Designing a Helical Minibinder for a GIY-YIG Nuclease Family Protein

A binder that covers a mixed protein surface must bury the greasy side chains while finding partners, or leaving room for water, around the polar ones. The target here, a GIY-YIG nuclease family protein from Cyanophyceae, poses this problem at a site where aromatic and aliphatic residues lie among charged side chains, hydroxyl groups and exposed backbone. All structures and effects on binding described here are computed, not measured.

Target sequence: MSSGIFAVATIGNYRLYVGESHQLKPRWTKMMTLLAQGTFPSQKIQQAWEESSKDRRFTFHTAKEISDDAKLFNYRQFLKDTESDRELAP

Starting binder sequence: SEEEEEEAEREAERLFKELEKVMKELEKILKEPGGDKKEAKEKLERAKDIFNMLMRIPLSSKNQEKKQKFINRLADAHLRLFKLQEKYMKLLAQ

Predicted starting complex, target first:
């Protein structure tokens, strides 16, 4: 069911994995709601969101691009979403 | 501050209308056999630019209902844009 592309949100200096096609609406809505309420689980990301609206951007990426960015916030969710391909990776 | 909120709401509405227009045009191109790949790429990138402008609109309102409506509309647009990206990539693979 993978489309081969994945959505990432950039907030300040932080990049957050969101999801792929069927996951985007509920995950995007939850993420934005938490950020708007001031209750996002990462205080660093919440603060970056509040400090500058100019530092927000979304992008689409291949799995390889995401795999090369192990510092991506929510990276474990990406690994779960691509589980069938991960038994050969760390 | 009320003036800033009203300006942000007007800007958001302008951008949503433009985004909808661009996405409709892109959908048309992507549905046609032999659709213009260069035009499709241009409209897809324009749509992404508009969406990112919407992400950067400040939500200073204390009105929680307005915030939630904006978020829901963004989420809908994000999903639609993702699906258009997918269709474009399938067109390139032909």
């Amino acid at each position: 069911m993978s489309s081969g592309i994945f959505a990432v949100a950039t907030i300040g200096n932080y990049r957050l994995y969101v999801g792929e096609s069927h996951q985007l609406k509920p995950r995007w809505t939850k993420m934005m709601t938490l950020l708007a309420q001031g209750t996002f689980p990462s205080q660093k990301i919440q603060q970056a969101w509040e400090e500058s609206s100019k530092d927000r951007r979304f992008t689409f990426h291949t799995a390889k691009e995401i795999s090369d960015d192990a510092k991506l916030f929510n990276y474990r969710q990406f690994l779960k979403d691509t589980e069938s391909d991960r038994e050969l990776a760390p | 501050s009320e003036e800033e909120e009203e300006e942000a709401e007007r800007e958001a509405e302008r951008l949503f209308k433009e985004l909808e227009k661009v996405m409709k045009e892109l959908e048309k191109i992507l549905k046609e056999p032999g659709g213009d790949k260069k035009e499709a790429k241009e409209k897809l990138e324009r749509a992404k630019d508009i969406f990112n402008m919407l992400m950067r609109i400040p939500l200073s309102s204390k009105n929680q209902e307005k915030k939630q409506k904006f978020i829901n509309r963004l989420a809908d647009a994000h999903l639609r844009l993702f699906k258009l990206q997918e269709k474009y990539m399938k067109l390139l693979a032909q």

The 94-residue binder meets the target with its second and third helices. Helix 2 lies against target Trp28 and the stretch from Ser53 to Phe60, much of which is strand. Helix 3 follows the target helix bearing Leu24, Lys25 and Trp28 and reaches target Ile5. Each trial mutates the binder and is compared with the current lead, the best design up to that point.

Trial 1. D76S/F82E is predicted to bind far worse than the starting design. In helix 3, binder Asp76 forms a salt bridge with target Lys25, while binder Phe82 sits among target Ile5, Phe6, Glu20, Ser21, Leu24 and Phe60. The variant has no reliable pose, so its contacts are unknown. A carboxylate in a largely nonpolar pocket, close to target Glu20, is plausibly costly, but the two mutations cannot be judged separately here.

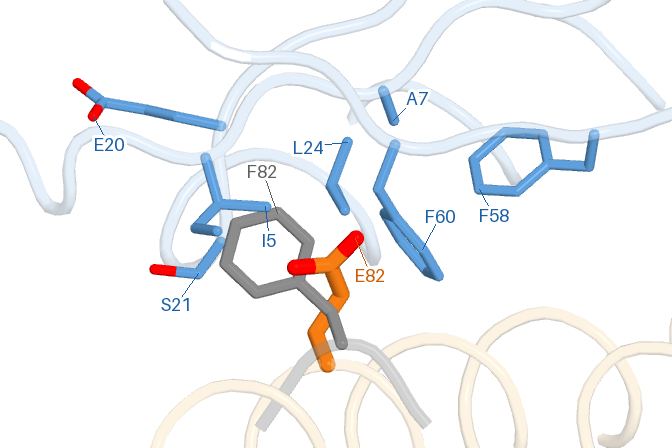
F82E with target residues including Ile5, Glu20, Leu24 and Phe60; the old side chain is gray, the new one orange and the target's residues blue. Throughout, dashed lines are the polar contacts of just the one model drawn; a bond that most other predictions lack is treated as absent in the text.

Trial 2. With K48E/F82L, computed binding goes down sharply. Binder Lys48, in helix 2, originally rests against target Phe60, which binder Phe82 also touches. Glutamate reverses the charge at position 48, and leucine keeps position 82 hydrophobic but removes its ring. The model cannot place this variant with confidence, and either mutation could be responsible.

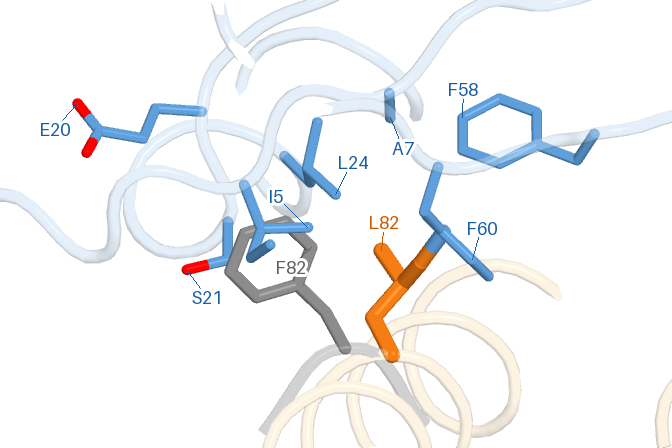
F82L with target Ile5, Ser21, Leu24, Phe58 and Phe60.

Trial 3. K67R/A75S ranks better and becomes the current lead. Both positions are in helix 3. Binder Lys67 only grazes target Ala36, whereas arginine packs against it, and binder Leu59 now does too. Binder Ala75 lies against target Trp28; serine instead contacts target Thr29 and hydrogen-bonds to both its side chain and its backbone. A small hydroxyl suits a polar neighbor at close quarters, although the gain belongs to the pair of mutations.

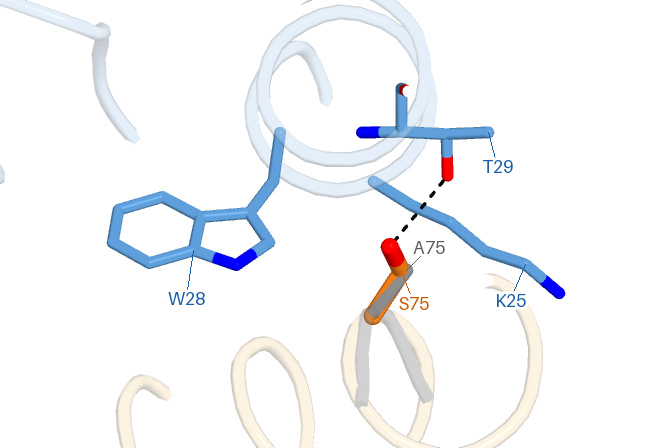
A75S with target Lys25, Trp28 and Thr29.

Trial 4. M55K/I71V is a much poorer predicted binder. In the current lead, binder Met55 of helix 2 packs against target Trp28, Arg56 and Arg57, and its backbone hydrogen-bonds to that same Arg56. Binder Ile71 of helix 3 covers target Thr29 and Met32. No dependable pose emerges for the variant. Lysine would bring a positive charge near two target arginines, and valine offers less nonpolar surface, so both are plausible liabilities.

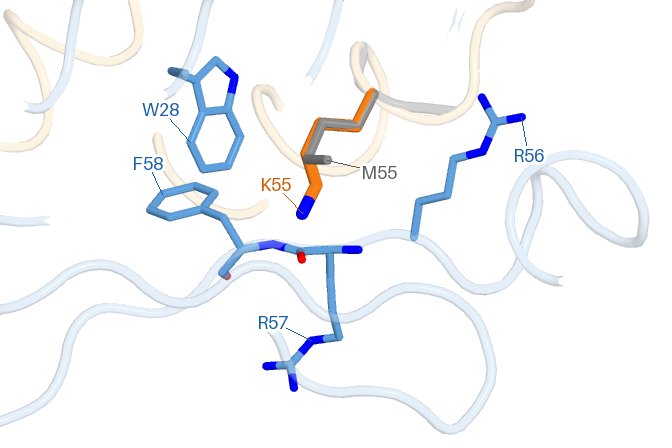
M55K, laid onto the current lead's pose, with target Trp28, Arg56, Arg57 and Phe58.

Trial 5. Predicted affinity decreases greatly with N52S/L81Y. Binder Asn52, in helix 2, lies against target Arg57 and Phe58 and hydrogen-bonds to the backbone of the latter. Binder Leu81, in helix 3, also touches target Phe58. Serine may be too short to reach the strand, and tyrosine may crowd its neighbors, but the variant's placement is too uncertain to check either idea.

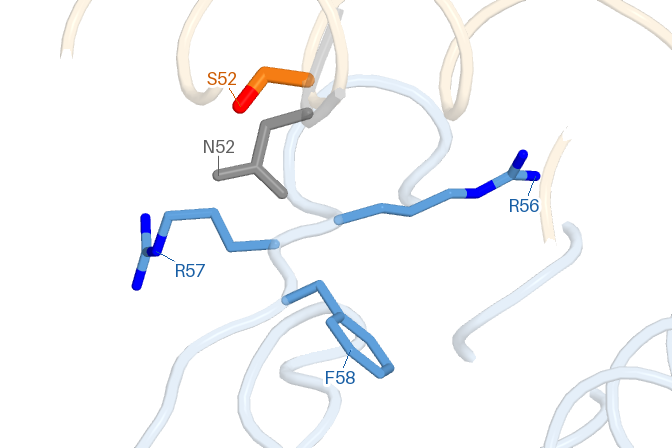
N52S with target Arg56, Arg57 and Phe58.

Trial 6. R56Y ranks far worse. Binder Arg56, in helix 2, packs against target Ser53 and Lys54 and hydrogen-bonds to the backbone of target Arg56. Tyrosine touches all three residues, but its hydrogen bond goes to the backbone of target Lys54. Elsewhere, binder Met55 gains target Trp49, while binder Phe51 loses target Trp28, binder Leu81 loses target Phe58, and binder Ser75 loses its bond to the target backbone. The rigid ring seems to fit this edge less well than a long, flexible hydrogen-bond donor, disturbing the packing farther in.

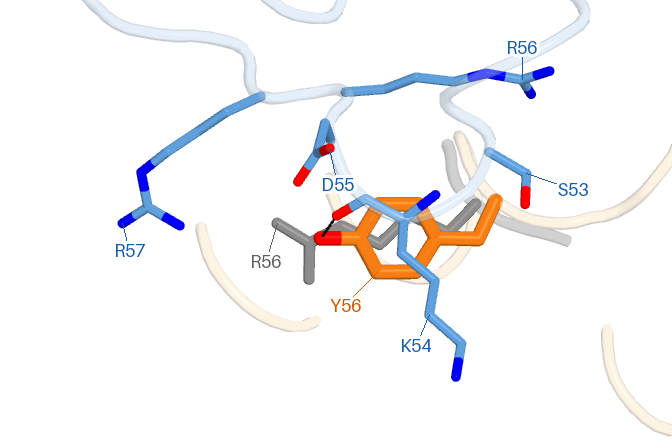
R56Y with target residues Ser53 through Arg57.

Trial 7. N52E/R56K/L81F/F82G is predicted to bind much worse. The two helix 2 mutations alter the binder side chains that hydrogen-bond to the backbone of target Phe58 and Arg56. In helix 3, binder Leu81 grows larger beside target Phe58, while binder Phe82 gives up the whole side chain that packs against target Ile5, Leu24 and Phe60. With four mutations and no credible pose, the loss cannot be assigned to any one.

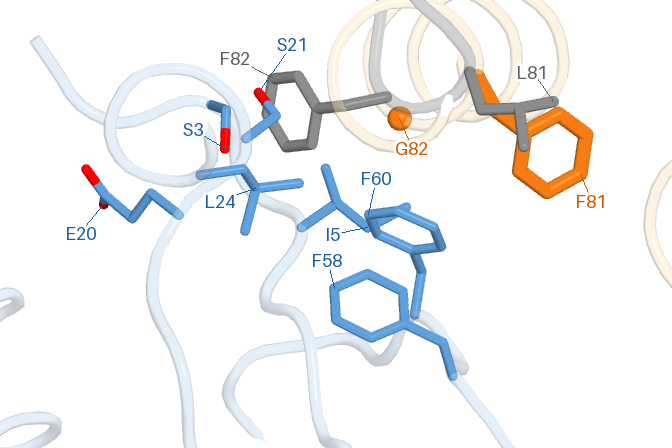
F82G and L81F with target residues including Ile5, Leu24, Phe58 and Phe60.

Trial 8. For F82L alone, computed binding goes down steeply. Binder Leu82 still reaches target Ile5, Ser21, Leu24 and Phe60, but loses the contacts that phenylalanine makes with target Ser3 and Glu20. Binder Asn52 and Leu81 also stop packing against target Phe58, and binder Ser75 loses its backbone partner, although binder Glu86 gains a hydrogen bond to target Ser3. Hydrophobicity alone appears insufficient here: the pocket seems to need the size and flat shape of the ring.

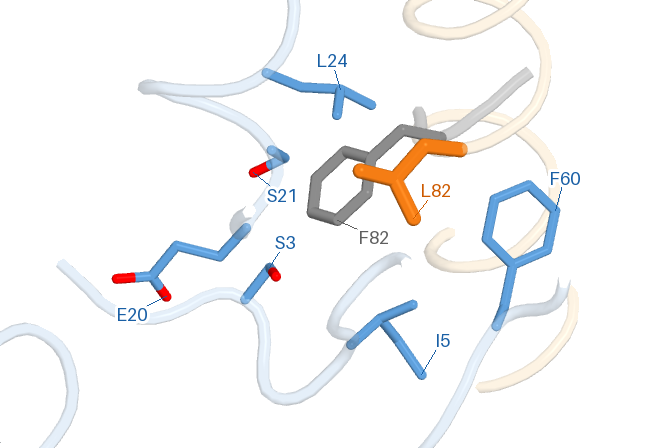
F82L with target Ser3, Ile5, Glu20, Ser21, Leu24 and Phe60.

Trial 9. F82G is a far poorer predicted binder. Where binder Phe82 fills the pocket, glycine makes only glancing contact with target Ser21, Leu24 and Phe60. Binder Phe51 loses target Trp28, and binder Asn52 and Leu81 lose their packing on target Phe58. New contacts from binder Met55 to target Phe58, and from binder Ser75 and Asp76 to target Lys25, do not compensate. The likely cost is an empty pocket, perhaps compounded by glycine's weak tendency to form a helix.

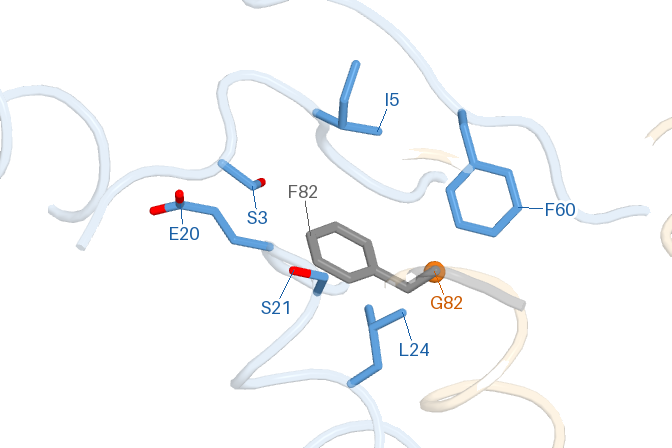
F82G with target Ser3, Ile5, Glu20, Ser21, Leu24 and Phe60.

Trial 10. Predicted affinity increases with F16Y, which is carried forward in the current lead. Binder position 16 lies in helix 1, and neither residue makes lasting contact with the target. Across the interface, binder Met55 gains target Met32 and Phe58, and binder Leu74 gains target Trp28. Meanwhile, binder Asn52 no longer packs on target Phe58, binder Ile71 leaves target Thr29, and binder Ser75 loses its bond to the Thr29 backbone. The added hydroxyl may subtly reposition the helices, but these contacts do not establish a cause.

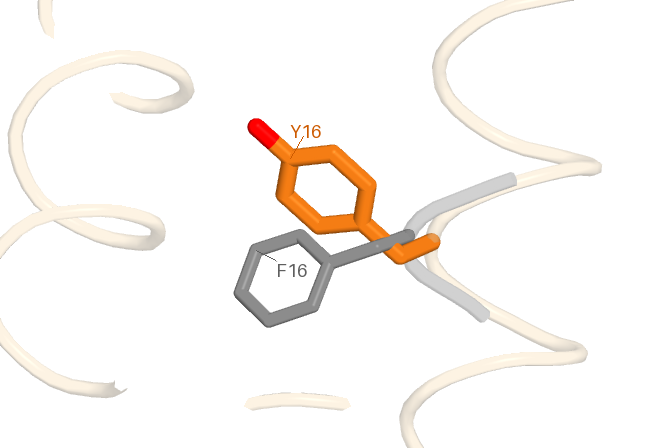
F16Y, with no target residue close enough to be drawn.

Trial 11. Q85H ranks about the same, so the current lead is kept. Binder Gln85, in helix 3, lies against target Ile5 and Phe60, and histidine does likewise, while binder Glu86 picks up a hydrogen bond to target Ser3. The amide and the imidazole are polar groups with flat faces, and they seem to cover this rim of the pocket equally well.

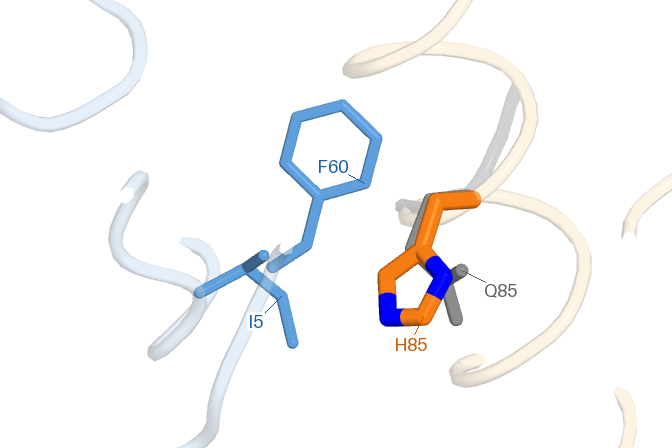
Q85H with target Ile5 and Phe60.

Trial 12. D76N leaves computed binding essentially unchanged and is not retained. The salt bridge between binder Asp76 and target Lys25 becomes a hydrogen bond from asparagine. A neutral partner seems sufficient, perhaps because water weakens the attraction between exposed charges.

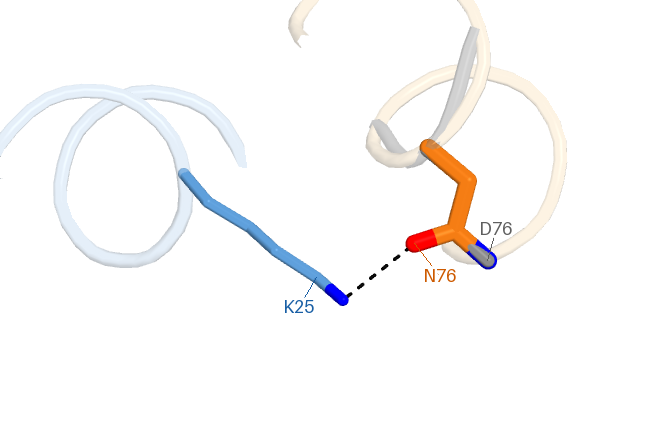
D76N with target Lys25.

Trial 13. I71L/F82L ranks much worse. Binder Ile71 contacts target Met32 in the current lead, and binder Phe82 occupies the pocket lined by target Ile5, Leu24 and Phe60. The variant's binding arrangement is unresolved. Since F82L alone causes a large loss in trial 8, it could account for this result, leaving the effect of leucine at position 71 unknown.

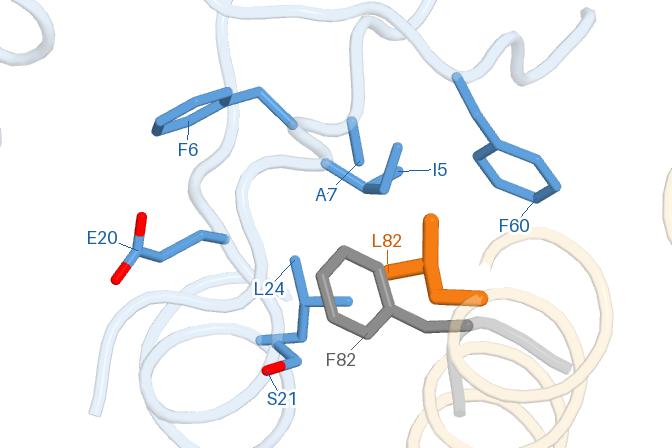
F82L with target Ile5, Phe6, Ala7, Glu20, Ser21, Leu24 and Phe60.

Trial 14. With N72D/L81D/F82T/M89W, predicted affinity decreases sharply. All four positions lie in helix 3. Beforehand, binder Asn72 brushes target Thr29, binder Leu81 and Phe82 share target Phe60, and binder Met89 rests on target Ile5. The variant yields no trustworthy pose. Placing an aspartate and a small threonine against a hydrophobic patch is a likely cost, though no mutation is isolated.

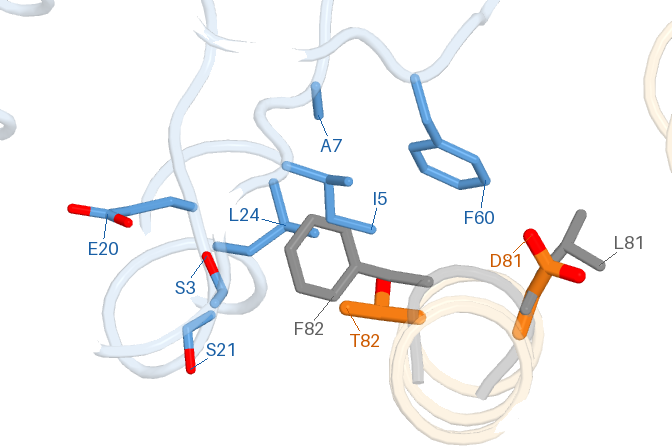
F82T and L81D, laid onto the current lead's pose, with target residues including Ile5, Leu24 and Phe60.

Trial 15. L79H is predicted to bind about as well as the current lead, which stays in place. Binder Leu79, in helix 3, touches target Leu24 and Lys25. Histidine keeps only the lysine contact, and binder Glu86 gains a hydrogen bond to target Ser3. The nonpolar contact from this position to target Leu24 appears dispensable.

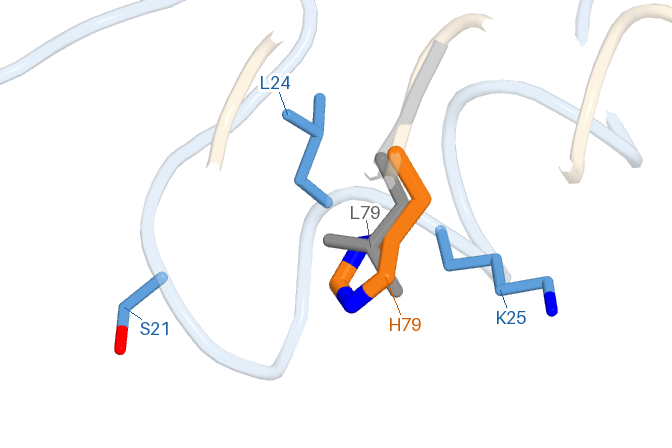
L79H with target Ser21, Leu24 and Lys25.

Trial 16. F82V is predicted to bind far worse. Binder Val82 retains target Ser21, Leu24 and Phe60 but cannot reach Ile5, Phe6 or Glu20 as phenylalanine does. Binder Glu86 gains hydrogen bonds to target Ser3 and Ser21, and binder Met55 gains target Trp49. As with leucine and glycine, new contacts elsewhere apparently cannot make up for an underfilled pocket.

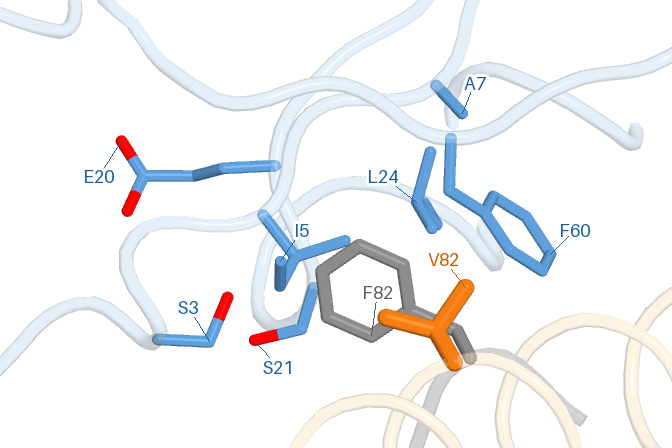
F82V with target residues including Ile5, Glu20, Ser21, Leu24 and Phe60.

Trial 17. Predicted affinity holds roughly steady with L91F, and the mutation is not kept. Binder position 91 is near the end of helix 3, where neither leucine nor phenylalanine consistently touches the target. The added ring therefore has no evident target surface to bury.

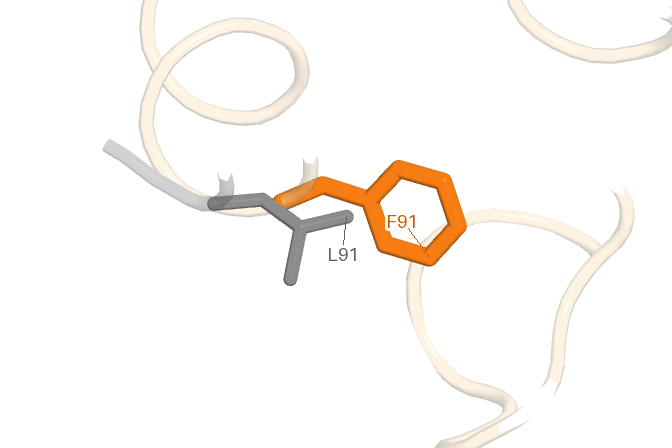
L91F, with no target residue near enough to be drawn.

Trial 18. Computed binding goes down a long way with L79R/E86M. Binder Leu79 normally lies against target Leu24 and Lys25, and binder Glu86 against target Ser3. The model finds no convincing placement for the variant. Arginine could be repelled by target Lys25 in a way that a mostly neutral histidine is not, and methionine is a poor hydrogen-bond partner for serine. Either could contribute.

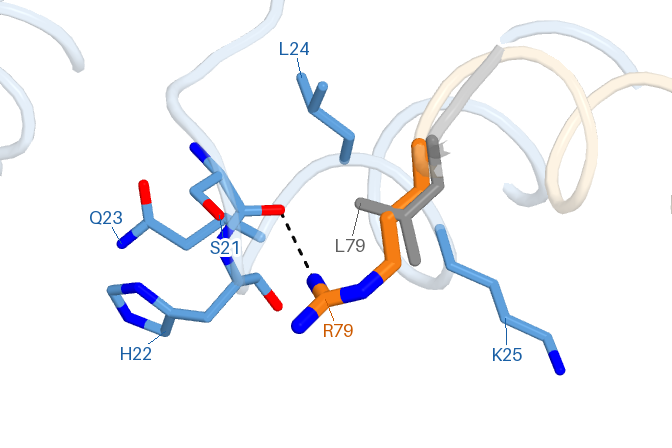
L79R with target residues Ser21 through Lys25.

Trial 19. N72I/L74A/D76S/Q85H is a better predicted binder and becomes the current lead. All four mutations are in helix 3. Binder Ile72 loses the asparagine's faint contact with target Thr29, and binder Ala74, though smaller than leucine, still touches target Trp28. Binder Ser76 replaces the salt bridge to target Lys25 with a hydrogen bond, and binder His85 keeps target Ile5 and Phe60. Binder Glu86 gains a hydrogen bond to target Ser3, while binder Gln68 loses its bond to target Thr33 and binder Met89 leaves target Ile5. These contacts do not explain the gain, and Q85H alone makes little difference. The tolerance of D76S here does suggest that F82E drives the loss in trial 1.

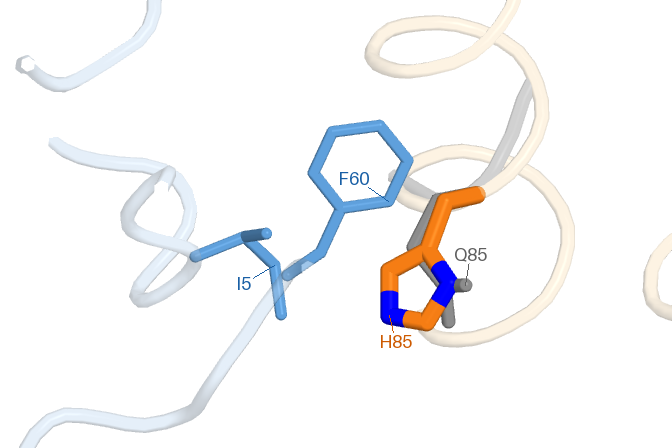
Q85H with target Ile5 and Phe60.

The design from trial 19 is the best overall. It carries F16Y/K67R/N72I/L74A/A75S/D76S/Q85H, has a confidently modelled interface, and is predicted to bind far better than the starting design.

Final binder sequence: SEEEEEEAEREAERLYKELEKVMKELEKILKEPGGDKKEAKEKLERAKDIFNMLMRIPLSSKNQEKRQKFIIRASSAHLRLFKLHEKYMKLLAQ

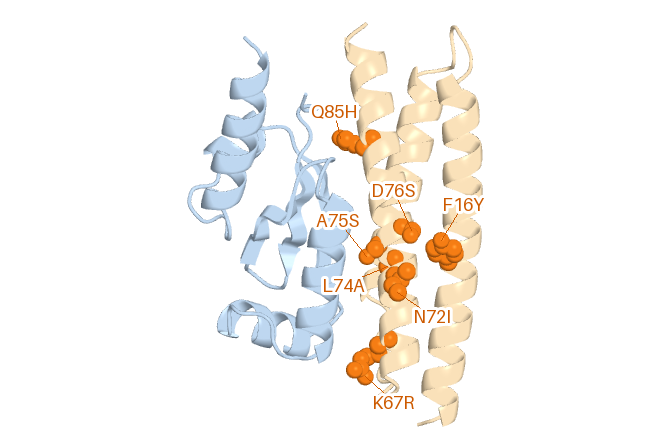
The final complex, with the target pale blue, the binder pale orange and the side chains that differ from the start as orange spheres.

For this target, the predictions favor above all a phenylalanine at binder position 82, filling the pocket formed by target Ile5, Leu24, Phe60 and their neighbors. Leucine, valine and glycine each do far worse there. The best design also keeps binder Phe51, Met55 and His78 against target Trp28, binder Ile71 on target Met32, and binder Leu81 on target Phe60, although none of these is tested alone. Along the target strand, it retains binder Asn52 and Arg56 as hydrogen-bond partners for the backbone, and tyrosine at position 56 is strongly disfavored.

The surrounding positions allow more choice. Binder position 76 accepts aspartate or a neutral hydrogen-bond partner for target Lys25, position 79 takes leucine or histidine, and position 85 takes glutamine or histidine. The predictions also favor Tyr16 away from the interface and, as a pair, Arg67 with Ser75, whose hydroxyl meets target Thr29. They argue most clearly against shrinking the side chain at position 82. More tentatively, because the evidence comes from combined mutations, they argue against acidic residues facing the hydrophobic pocket and against new positive charges at binder positions 55 and 79, beside the target's own basic residues.